Target: the mitochondrial import receptor subunit TOM20 from Pezizomycotina, MPSTTPSSGVQTSTIVLATLGTLTTAAFAYAVYFDYKRRSDPAFRRSLKRQQKQLSKAAKDEAVAAEKGQKEKVRQLVDEANDEGFPTDPEKTEEYFMTEVARGEQMCQDGSDPVDAALCFYKALKVYPQPRELISIYDKTVPKPILDILAEMIAVDSSIKVSAAPESEPVE
Starting binder: SFRELLRKLKELLEKMKGRMTYEEFILWAEAFLQFFRYQGRSEEEIEEIIEVFEEIAKEIAEEEASQ

This is the structural model for those sequences.
Amino acid sequence: MPSTTPSSGVQTSTIVLATLGTLTTAAFAYAVYFDYKRRSDPAFRRSLKRQQKQLSKAAKDEAVAAEKGQKEKVRQLVDEANDEGFPTDPEKTEEYFMTEVARGEQMCQDGSDPVDAALCFYKALKVYPQPRELISIYDKTVPKPILDILAEMIAVDSSIKVSAAPESEPVE
Amino acid sequence: SFRELLRKLKELLEKMKGRMTYEEFILWAEAFLQFFRYQGRSEEEIEEIIEVFEEIAKEIAEEEASQ
């Protein structure tokens, strides 16, 4: 009887072993190929030594750039969110708001990166009609470390209006 | 559809209820309700949404009282 939901035992260890076996084979094949090229001649050894020096410098430069780029990461995430855009259809906007709030709240509790949690609350704020009202609620419910990052995101996004009047009246 | 919105809302709130206090939950409820009103949900729809929030708020309050 072919059952679309056969409840026969799940062999997760078999899947894991097959996956590990595949990765091991690929890694071994690559190691053999690389070892063969390494033995070719003295010029290869000199090139490899020079490449190792460049890799060490590149790794150091990458670490420094990553540390200096932490504040730039916040700006980049805000810019990317705005480039990606936000829903305008009322039903999709409701789902978006609900989803981002729930994700942000879960990230507060599960030890996720505070930047990622703040981004969720930022996205929810972008679709909320009265940003000042939502910010007031965030101030009472969101942990301080995440609030501080969220404040940075709000500061870099000059389009967020905390006033009740989104634009001046057309009639003076 | 509205029925799908209610189902998703209840699922999300069930996941959130174990991680917040009654006071925090009421504040989130205020944020959600103002959002849905702005989106143009009818008063009948708003009442159904309120019932979802009230059900979960009651569960949170009962849990806190039993501690």
């Amino acid at each position: 009887m072919p059952s679309t939901t056969p409840s026969s035992g799940v062999q997760t260890s078999t899947i894991v072993l097959a996956t590990l076996g595949t990765l091991t084979t690929a890694a071994f094949a690559y190691a053999v190929y690389f070892d063969y090229k390494r033995r070719s001649d003295p010029a290869f050894r000199r090139s490899l030594k020079r490449q190792q020096k460049q890799l060490s410098k590149a790794a150091k430069d990458e670490a420094v750039a990553a540390e200096k780029g932490q504040k730039e990461k916040v700006r980049q995430l805000v810019d990317e969110a705005n480039d990606e855009g936000f829903p305008t259809d009322p039903e999709k906007t409701e789902e978006y708001f609900m989803t981002e709030v729930a994700r942000g709240e879960q990230m507060c509790q599960d030890g996720s990166d505070p930047v990622d949690a703040a981004l969720c609350f930022y996205k929810a704020l972008k679709v909320y009609p009265q940003p000042r009202e939502l910010i007031s609620i965030y101030d009472k419910t969101v942990p301080k470390p995440i609030l501080d990052i969220l404040a940075e995101m709000i500061a870099v996004d000059s389009s967020i209006k905390v006033s009740a009047a989104p634009e001046s009246e057309p009639v003076e | 559809s509205f029925r799908e919105l209610l189902r998703k809302l209840k699922e999300l709130l069930e996941k959130m209820k174990g991680r917040m206090t009654y006071e925090e939950f009421i504040l989130w409820a205020e944020a959600f309700l103002q959002f849905f009103r702005y989106q143009g949900r009818s008063e009948e729809e708003i009442e159904e949404i309120i019932e979802v929030f009230e059900e979960i708020a009651k569960e949170i309050a009962e849990e806190e009282a039993s501690q």

The structures described here, and the verdicts on how well each mutant binds, are computed by a structure prediction model; none has been measured.

### Mutant 1: positions 19, 28 and 34

This mutant has glycine in place of Arg19, phenylalanine in place of Trp28 and aspartate in place of Gln34. In the incumbent, here the starting design, Arg19 sits in the binder's loop between helices 1 and 2. It contacts the target's Glu105, Gln106 and Gln109, forms a salt bridge with Glu105, and makes a backbone hydrogen bond to Gln109. Trp28, on helix 2, covers the target's Val101, Phe121, Tyr138 and Thr141, while Gln34, further along that helix, only grazes Tyr128 and Glu133.

The predicted effect is strongly negative, and the incumbent stays. The model settles on no reliable placement for the mutant, so its new contacts cannot be read. One plausible contributor is the loss of Arg19's charge and bulk beside Glu105, but the three substitutions cannot be separated.

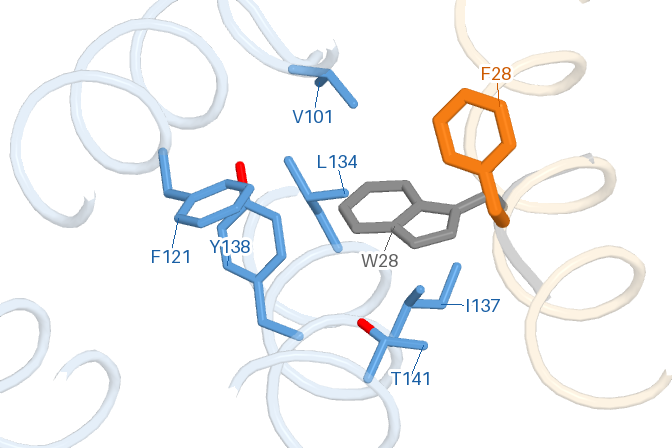
Phenylalanine in place of Trp28 (orange, with the old tryptophan in gray), laid onto the earlier design's pose near the target's Val101, Phe121, Leu134, Ile137, Tyr138 and Thr141 (blue). These views use one predicted model apiece and draw its polar contacts as dashes; the text follows the consensus of the predictions, so the two can differ.

### Mutant 2: positions 19 and 34

Leucine now takes the place of Arg19, and asparagine that of Gln34. The old residues are those just described: a charged loop residue paired with the target's Glu105, and a helix 2 residue at the edge of Tyr128 and Glu133.

This mutant is a better predicted binder and becomes the incumbent, so Leu19 and Asn34 are carried forward. Leu19 still rests against Glu105, Gln106 and Gln109 and keeps the backbone hydrogen bond to Gln109, though the salt bridge is gone. Asn34 stays peripheral, and the binder's Tyr38 now also reaches the target's Tyr128. These contacts do not clearly explain the gain; at most, they suggest that the salt bridge at position 19 is dispensable.

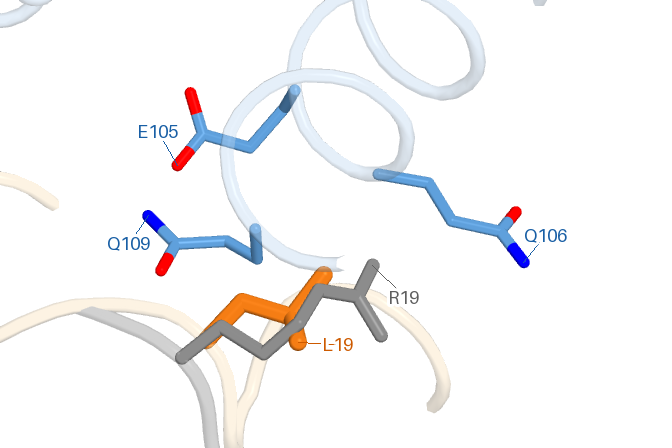
Leucine in place of Arg19, with the target's Glu105, Gln106 and Gln109.

### Mutant 3: positions 1, 27 and 34

The substitutions are asparagine in place of Ser1, glutamine in place of Leu27 and leucine in place of Asn34. Ser1, in the loop at the start of the binder, makes a backbone hydrogen bond to the target's Glu91. Leu27, on helix 2, lies against Lys140 and Thr141. Asn34 has only slight contact with Tyr128 and Glu133.

The mutant is predicted to bind more weakly, and the incumbent is unchanged. Asn1 stays near Glu91 without the hydrogen bond, Gln27 keeps both of its neighbors, and Leu34 remains marginal. Elsewhere, Tyr38 loses its contact with Tyr128. The missing hydrogen bond at Glu91 may contribute, but the mutant does not isolate it.

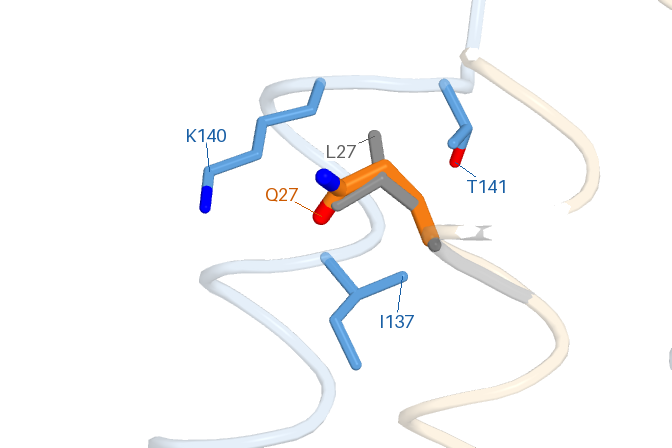
Glutamine in place of Leu27, beside the target's Ile137, Lys140 and Thr141.

### Mutant 4: positions 38 and 39

Histidine stands in place of Tyr38 and methionine in place of Gln39, both near the end of helix 2. Tyr38 contacts the target's Tyr128, Pro129 and Gln130 and hydrogen-bonds to Glu133. Its neighbor Gln39 lies against Glu94.

Predicted binding is essentially level with the incumbent, which is retained. His38 keeps only Pro129, whereas Met39 touches Thr93 as well as Glu94, and Asn34 gains hydrogen bonds to Tyr128 and Gln130. The likely reading is that these gains offset what the smaller histidine ring gives up.

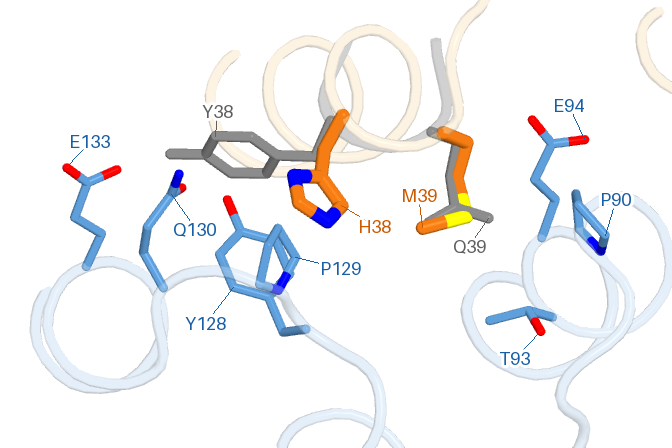
Histidine in place of Tyr38 and methionine in place of Gln39, among the target's Pro90, Thr93, Glu94, Tyr128, Pro129, Gln130 and Glu133.

### Mutant 5: positions 24, 36 and 38

Here arginine is in place of Glu24, glutamine in place of Phe36 and glycine in place of Tyr38, all on helix 2. Glu24 rests on the target's Thr141, and Phe36 covers Glu94 and Met98. Tyr38 has the contacts given for the previous mutant.

A large predicted loss follows, and the incumbent stands. No dependable pose emerges, so the new contacts are unknown. The removal of two aromatic side chains, one of them facing Met98, probably matters, but the share of each substitution remains open.

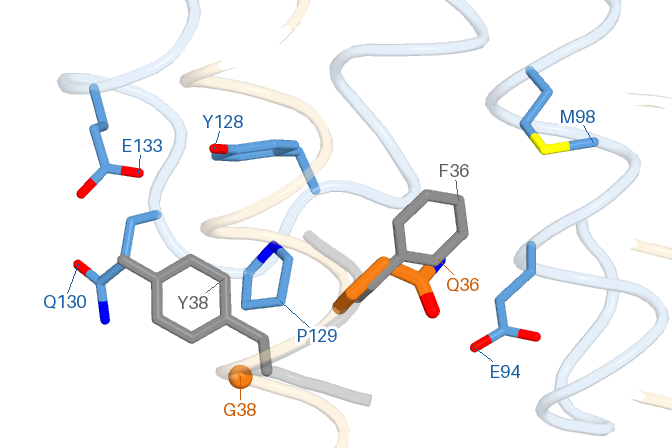
Glycine in place of Tyr38 and glutamine in place of Phe36, laid onto the earlier design's pose near the target's Glu94, Met98, Tyr128, Pro129, Gln130 and Glu133.

### Mutant 6: positions 12, 32 and 41

Phenylalanine replaces Leu12, lysine replaces Phe32, and phenylalanine replaces Arg41. Leu12, on helix 1, contacts the target's Met98 and Ala102. Phe32, on helix 2, fills a space beside Phe97, Met98 and Val101. Arg41, in the loop after helix 2, forms a salt bridge with Glu94.

The mutant is a far poorer predicted binder and is not carried forward. Again the model gives no trustworthy pose. A plausible cause is the charge that Lys32 brings to an apolar patch, although the larger side chain at position 12 and the lost salt bridge could also contribute.

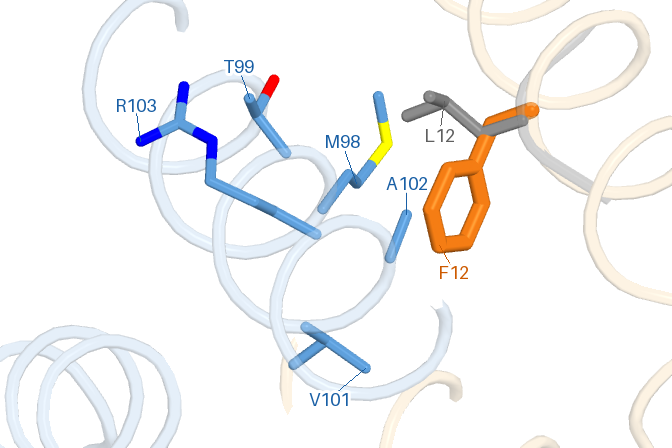
Phenylalanine in place of Leu12, laid onto the earlier design's pose near the target's Met98, Thr99, Val101, Ala102 and Arg103.

### Mutant 7: positions 31 and 38

Methionine is in place of Ala31, together with histidine in place of Tyr38. Ala31, in the middle of helix 2, makes a backbone hydrogen bond to the target's Tyr128 and touches Ile137. Tyr38 contacts Tyr128, Pro129 and Gln130 and hydrogen-bonds to Glu133.

The substitutions together are predicted to weaken binding, and the incumbent remains. Yet Met31 keeps the backbone hydrogen bond and reaches Phe97, Val101, Tyr128, Leu134 and Ile137. His38 retains only Pro129, while Asn34 gains hydrogen bonds to Tyr128 and Gln130. The contact list does not account for the loss; one possibility is that methionine is too bulky where alanine fits.

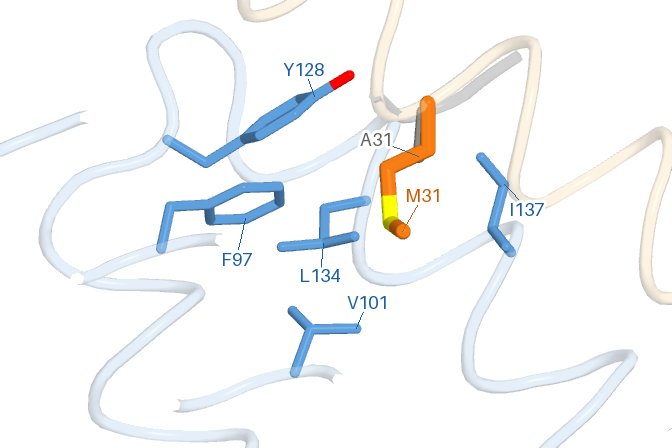
Methionine in place of Ala31, surrounded by the target's Phe97, Val101, Tyr128, Leu134 and Ile137.

### Mutant 8: positions 19, 27 and 31

The three substitutions are glutamine in place of Leu19, lysine in place of Leu27 and arginine in place of Ala31. Leu19 contacts the target's Glu105, Gln106 and Gln109 and makes a backbone hydrogen bond to Gln109. Leu27 lies on Lys140 and Thr141, and Ala31 has the backbone hydrogen bond to Tyr128 and a contact with Ile137.

Predicted binding falls sharply, leaving the incumbent in place. Gln19 keeps only its backbone hydrogen bond, Lys27 has slight contact with Ile137 and Lys140, and Arg31 retains Ile137 but not the bond to Tyr128. The binder's Lys8 also loses Met98, and its Glu24 and Trp28 both lose Thr141. Like charges on the binder's Lys27 and the target's Lys140 offer a partial explanation.

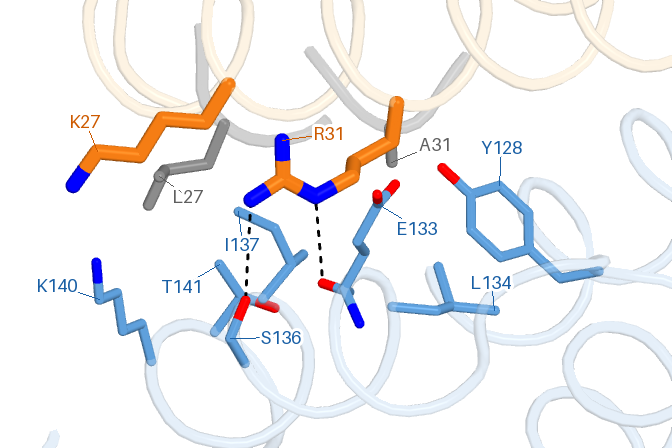
Arginine in place of Ala31 and lysine in place of Leu27, near the target's Tyr128, Glu133, Leu134, Ser136, Ile137, Lys140 and Thr141.

### Mutant 9: positions 12, 19 and 34

This mutant carries isoleucine in place of Leu12, asparagine in place of Leu19 and glutamine in place of Asn34. On helix 1, Leu12 contacts the target's Met98 and Ala102. Leu19 holds its place beside Glu105, Gln106 and Gln109, and Asn34 sits at the margin near Tyr128 and Glu133.

The prediction shows no meaningful change, and the incumbent is kept. Ile12 holds Met98 but gives up Ala102, Asn19 is left with slight contact to Gln109, and Gln34 gains a hydrogen bond to Tyr128. That new bond may compensate for the thinner apolar contact, though the combination leaves this untested.

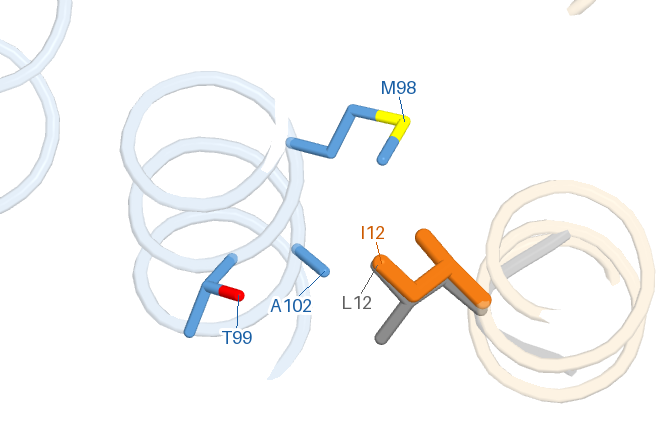
Isoleucine in place of Leu12, facing the target's Met98, Thr99 and Ala102.

### Mutant 10: positions 9, 24 and 35

Isoleucine replaces Leu9, glutamine replaces Glu24, and leucine replaces Phe35. Leu9, on helix 1, rests on the target's Met98, and Glu24, near the start of helix 2, on Thr141. Phe35, also on helix 2, touches Thr93, Glu94, Phe97, Val127, Tyr128 and Pro129.

The result is a predicted loss, so the incumbent holds. Ile9 and Gln24 keep their contacts, but Leu35 retains only Phe97, Tyr128 and Pro129. Ala31 and Asn34 gain contact with Tyr128, Asn34 including a hydrogen bond, while Leu5 loses Glu94 and Met98, and Lys8 loses Met98. Leucine's smaller, non-aromatic side chain probably fills the space at position 35 less well.

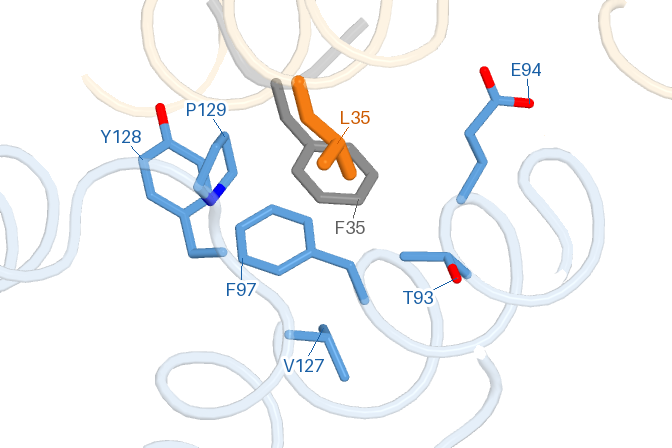
Leucine in place of Phe35, with the target's Thr93, Glu94, Phe97, Val127, Tyr128 and Pro129.

### Mutant 11: positions 4, 24 and 38

The substitutions are arginine in place of Glu4, lysine in place of Glu24 and histidine in place of Tyr38. Glu4, on helix 1, has no steady contact with the target. Glu24 rests on Thr141, and Tyr38 contacts Tyr128, Pro129 and Gln130 and hydrogen-bonds to Glu133.

Together they are predicted to strengthen binding. The mutant becomes the incumbent, carrying Arg4, Lys24 and His38 forward alongside Leu19 and Asn34. Arg4 forms a salt bridge with Glu91. Lys24 forms one with Glu105, and its side chain hydrogen-bonds to the backbone of Thr141, which it still touches. His38 keeps Pro129, Gln130 and the bond to Glu133. Ser1 now bonds to Glu91 through its side chain rather than its backbone, and Met16 gains a backbone hydrogen bond to Gln109, while Leu19 loses Glu105 and Gln106. New positive charges facing acidic target residues are the likeliest source of the gain, although no substitution is isolated.

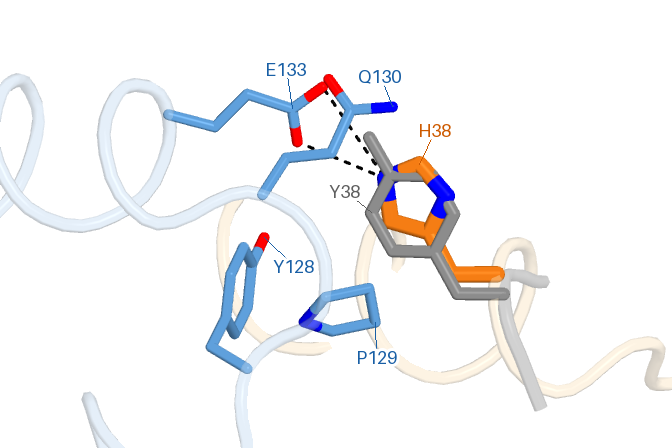
Histidine in place of Tyr38, near the target's Tyr128, Pro129, Gln130 and Glu133.

### Mutant 12: positions 32 and 35

Methionine is in place of both Phe32 and Phe35 on helix 2. Phe32 covers the target's Phe97, Met98 and Val101; Phe35 covers Thr93, Glu94, Phe97, Tyr128 and Pro129.

The pair makes a poorer predicted binder, and the incumbent stays. Met32 keeps all its neighbors, and Met35 exchanges Glu94 for Val127. Leu19 recovers Gln106 and Gln109, with a backbone hydrogen bond to the latter, but Met16 loses its own bond to Gln109, Trp28 a hydrogen bond to Glu105, and Glu30 its contact with Ile137. Methionine is apolar but not aromatic, so the missing rings may be part of the cause.

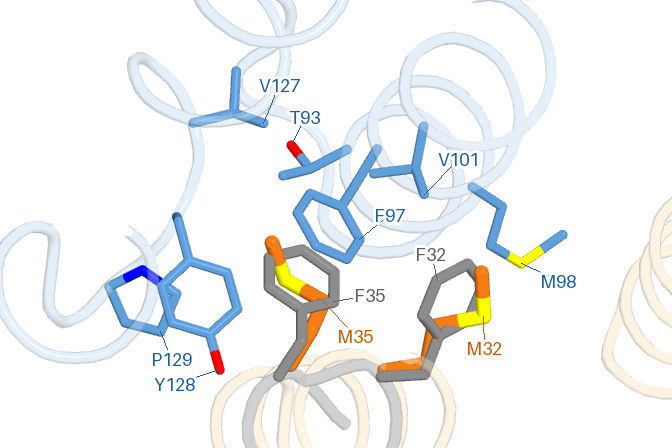
Methionine in place of Phe35 and of Phe32, against the target's Thr93, Phe97, Met98, Val101, Val127, Tyr128 and Pro129.

### Mutant 13: positions 1 and 18

Threonine takes the place of Ser1, and valine that of Gly18. The side chain of Ser1 hydrogen-bonds to the target's Glu91. Gly18, in the loop between the helices, comes close to Gln109 without firm contact.

The predicted effect is negative, and neither substitution is kept. Thr1 bonds to Glu91 through its backbone instead, and Val18 gains a backbone hydrogen bond to Gln109. Nothing in these contacts readily explains the loss; valine may restrict a loop that glycine leaves flexible.

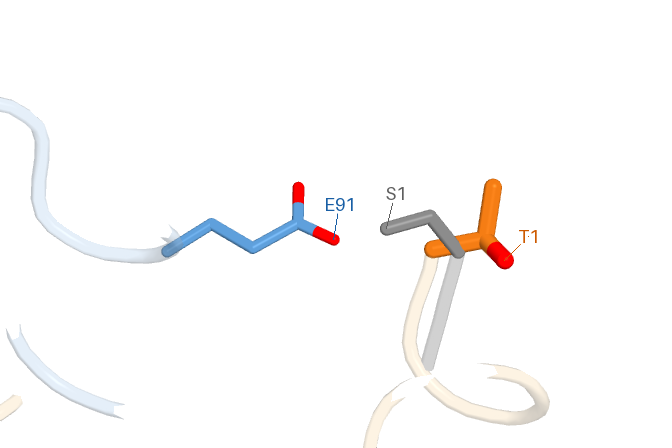
Threonine in place of Ser1, beside the target's Glu91.

### Mutant 14: positions 17, 31 and 35

The mutant has histidine in place of Lys17, leucine in place of Ala31 and tryptophan in place of Phe35. Lys17, at the end of helix 1, is only marginally in contact with the target's Gln109. Ala31 makes its backbone hydrogen bond to Tyr128 and touches Ile137, and Phe35 covers Thr93, Glu94, Phe97, Tyr128 and Pro129.

A large predicted loss results, and the incumbent is unchanged. His17 remains marginal. Leu31 gains Phe97 and Leu134 but loses the bond to Tyr128, while Trp35 keeps every neighbor and adds Val127. Ser1 loses its hydrogen bond to Glu91, and Gln39 the one its side chain makes to the backbone of Pro90. The added bulk on helix 2 may disturb the fit, despite the extra contacts.

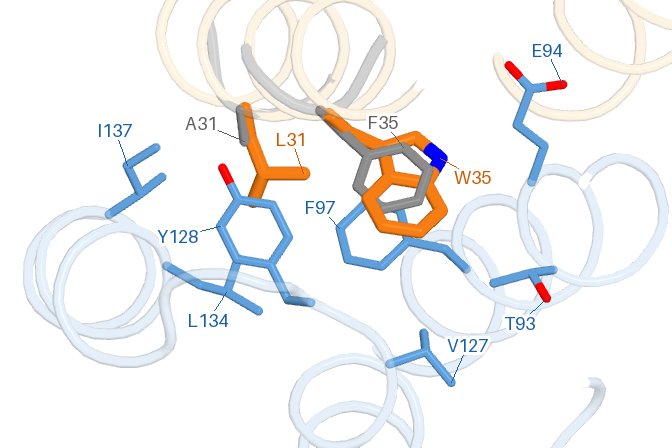
Tryptophan in place of Phe35 and leucine in place of Ala31, with the old binder laid onto the new pose, near the target's Thr93, Glu94, Phe97, Val127, Tyr128, Leu134 and Ile137.

### Mutant 15: positions 19 and 36

Tryptophan is in place of Leu19 and tyrosine in place of Phe36. In the present incumbent, Leu19 has only slight contact with the target's Gln109, and Phe36 rests on Glu94 and Met98.

The mutant is predicted to bind more weakly and is set aside. Trp19 gains Glu105, Gln106 and Gln109, plus a backbone hydrogen bond to Gln109, but Tyr36 keeps only Glu94. Trp28 gains Glu105, while Leu12 loses Ala102 and Met16 its backbone hydrogen bond to Gln109. Tyrosine's polar hydroxyl may suit the neighborhood of Met98 less well than plain phenylalanine does.

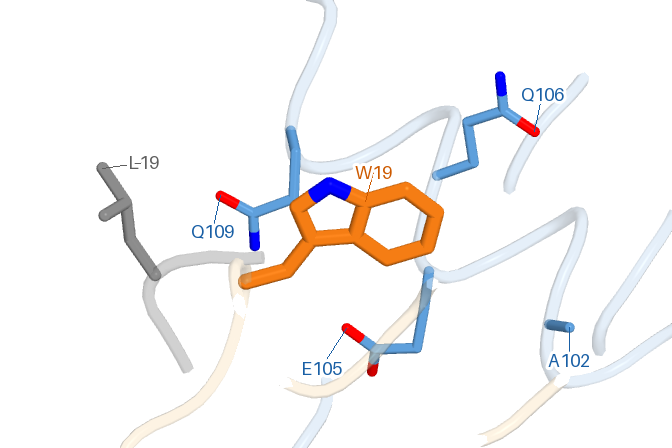
Tryptophan in place of Leu19, with the target's Ala102, Glu105, Gln106 and Gln109.

### Mutant 16: positions 30, 35 and 38

Tyrosine replaces Glu30, threonine replaces Phe35, and asparagine replaces His38, all on helix 2. Glu30 touches the target's Ile137. Phe35 covers Thr93, Glu94, Phe97, Tyr128 and Pro129, and His38 contacts Pro129 and Gln130 and hydrogen-bonds to Glu133.

This too is a predicted loss, and the incumbent remains. Tyr30 adds contact and a hydrogen bond with Glu133, but Thr35 keeps only Phe97, and Asn38 only Pro129. Ala31 exchanges its backbone hydrogen bond to Tyr128 for contacts with Phe97 and Tyr128. Ser1 returns to a backbone bond with Glu91, and Met16 loses its bond to Gln109. Threonine is probably too small to fill the space left by Phe35.

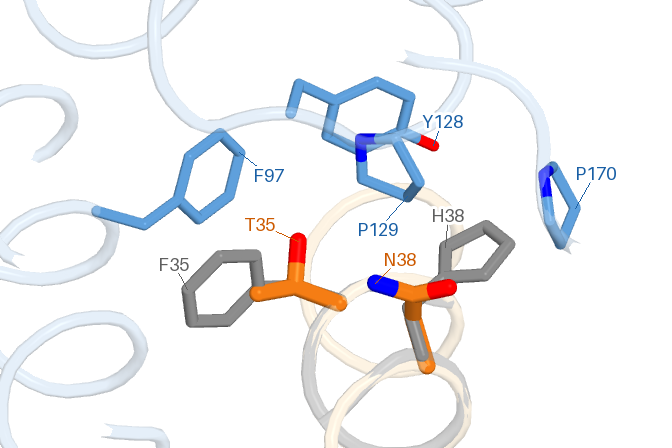
Threonine in place of Phe35 and asparagine in place of His38, with the old binder laid onto the new pose, near the target's Phe97, Tyr128, Pro129 and Pro170.

### The best design

The best design overall is mutant 11, which is predicted to bind more tightly than the starting design. It differs from it by Arg4, Leu19, Lys24, Asn34 and His38.

Final binder: SFRRLLRKLKELLEKMKGLMTYEKFILWAEAFLNFFRHQGRSEEEIEEIIEVFEEIAKEIAEEEASQ

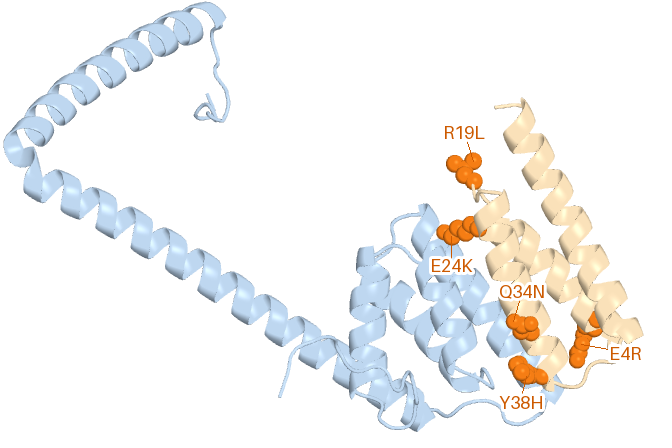
The whole final complex, with the target in pale blue, the binder in pale orange, and the side chains that differ from the starting design as orange spheres.

### What this target wants from a binder

The predictions favor an apolar core on helix 2, flanked by charges that complement the target's acidic residues. Phe32, Phe35 and Phe36 line the target's Phe97, Met98 and neighboring residues, and every mutant that alters one of them is predicted to bind more weakly. Large aromatic side chains therefore look preferable there, although other substitutions, or a second change within this trio, were always present. Trp28 and Leu27 extend the surface toward Thr141, and the mutants that change them also fare worse. Position 31 favors a small residue: methionine, leucine and arginine all appear in poorer predicted binders, even where contacts increase.

On helix 1, Leu5, Leu9 and Leu12 meet Met98. Isoleucine at position 12 appears in a mutant with no net change, whereas phenylalanine there belongs to a much poorer one.

At the edges, Arg4, Lys24 and Arg41 pair with the target's Glu91, Glu105 and Glu94. Positive charge is favored here with some caution, since Arg24 occurs in a poor combination. Position 19 tolerates leucine without its former salt bridge, and histidine at position 38 can keep the hydrogen bond to Glu133.

What the predictions advise against is polar or charged residues in the apolar core, a positive charge beside Lys140, and extra bulk at position 31. They also caution against counting contacts alone, because several mutants gain them and are still predicted to bind more weakly.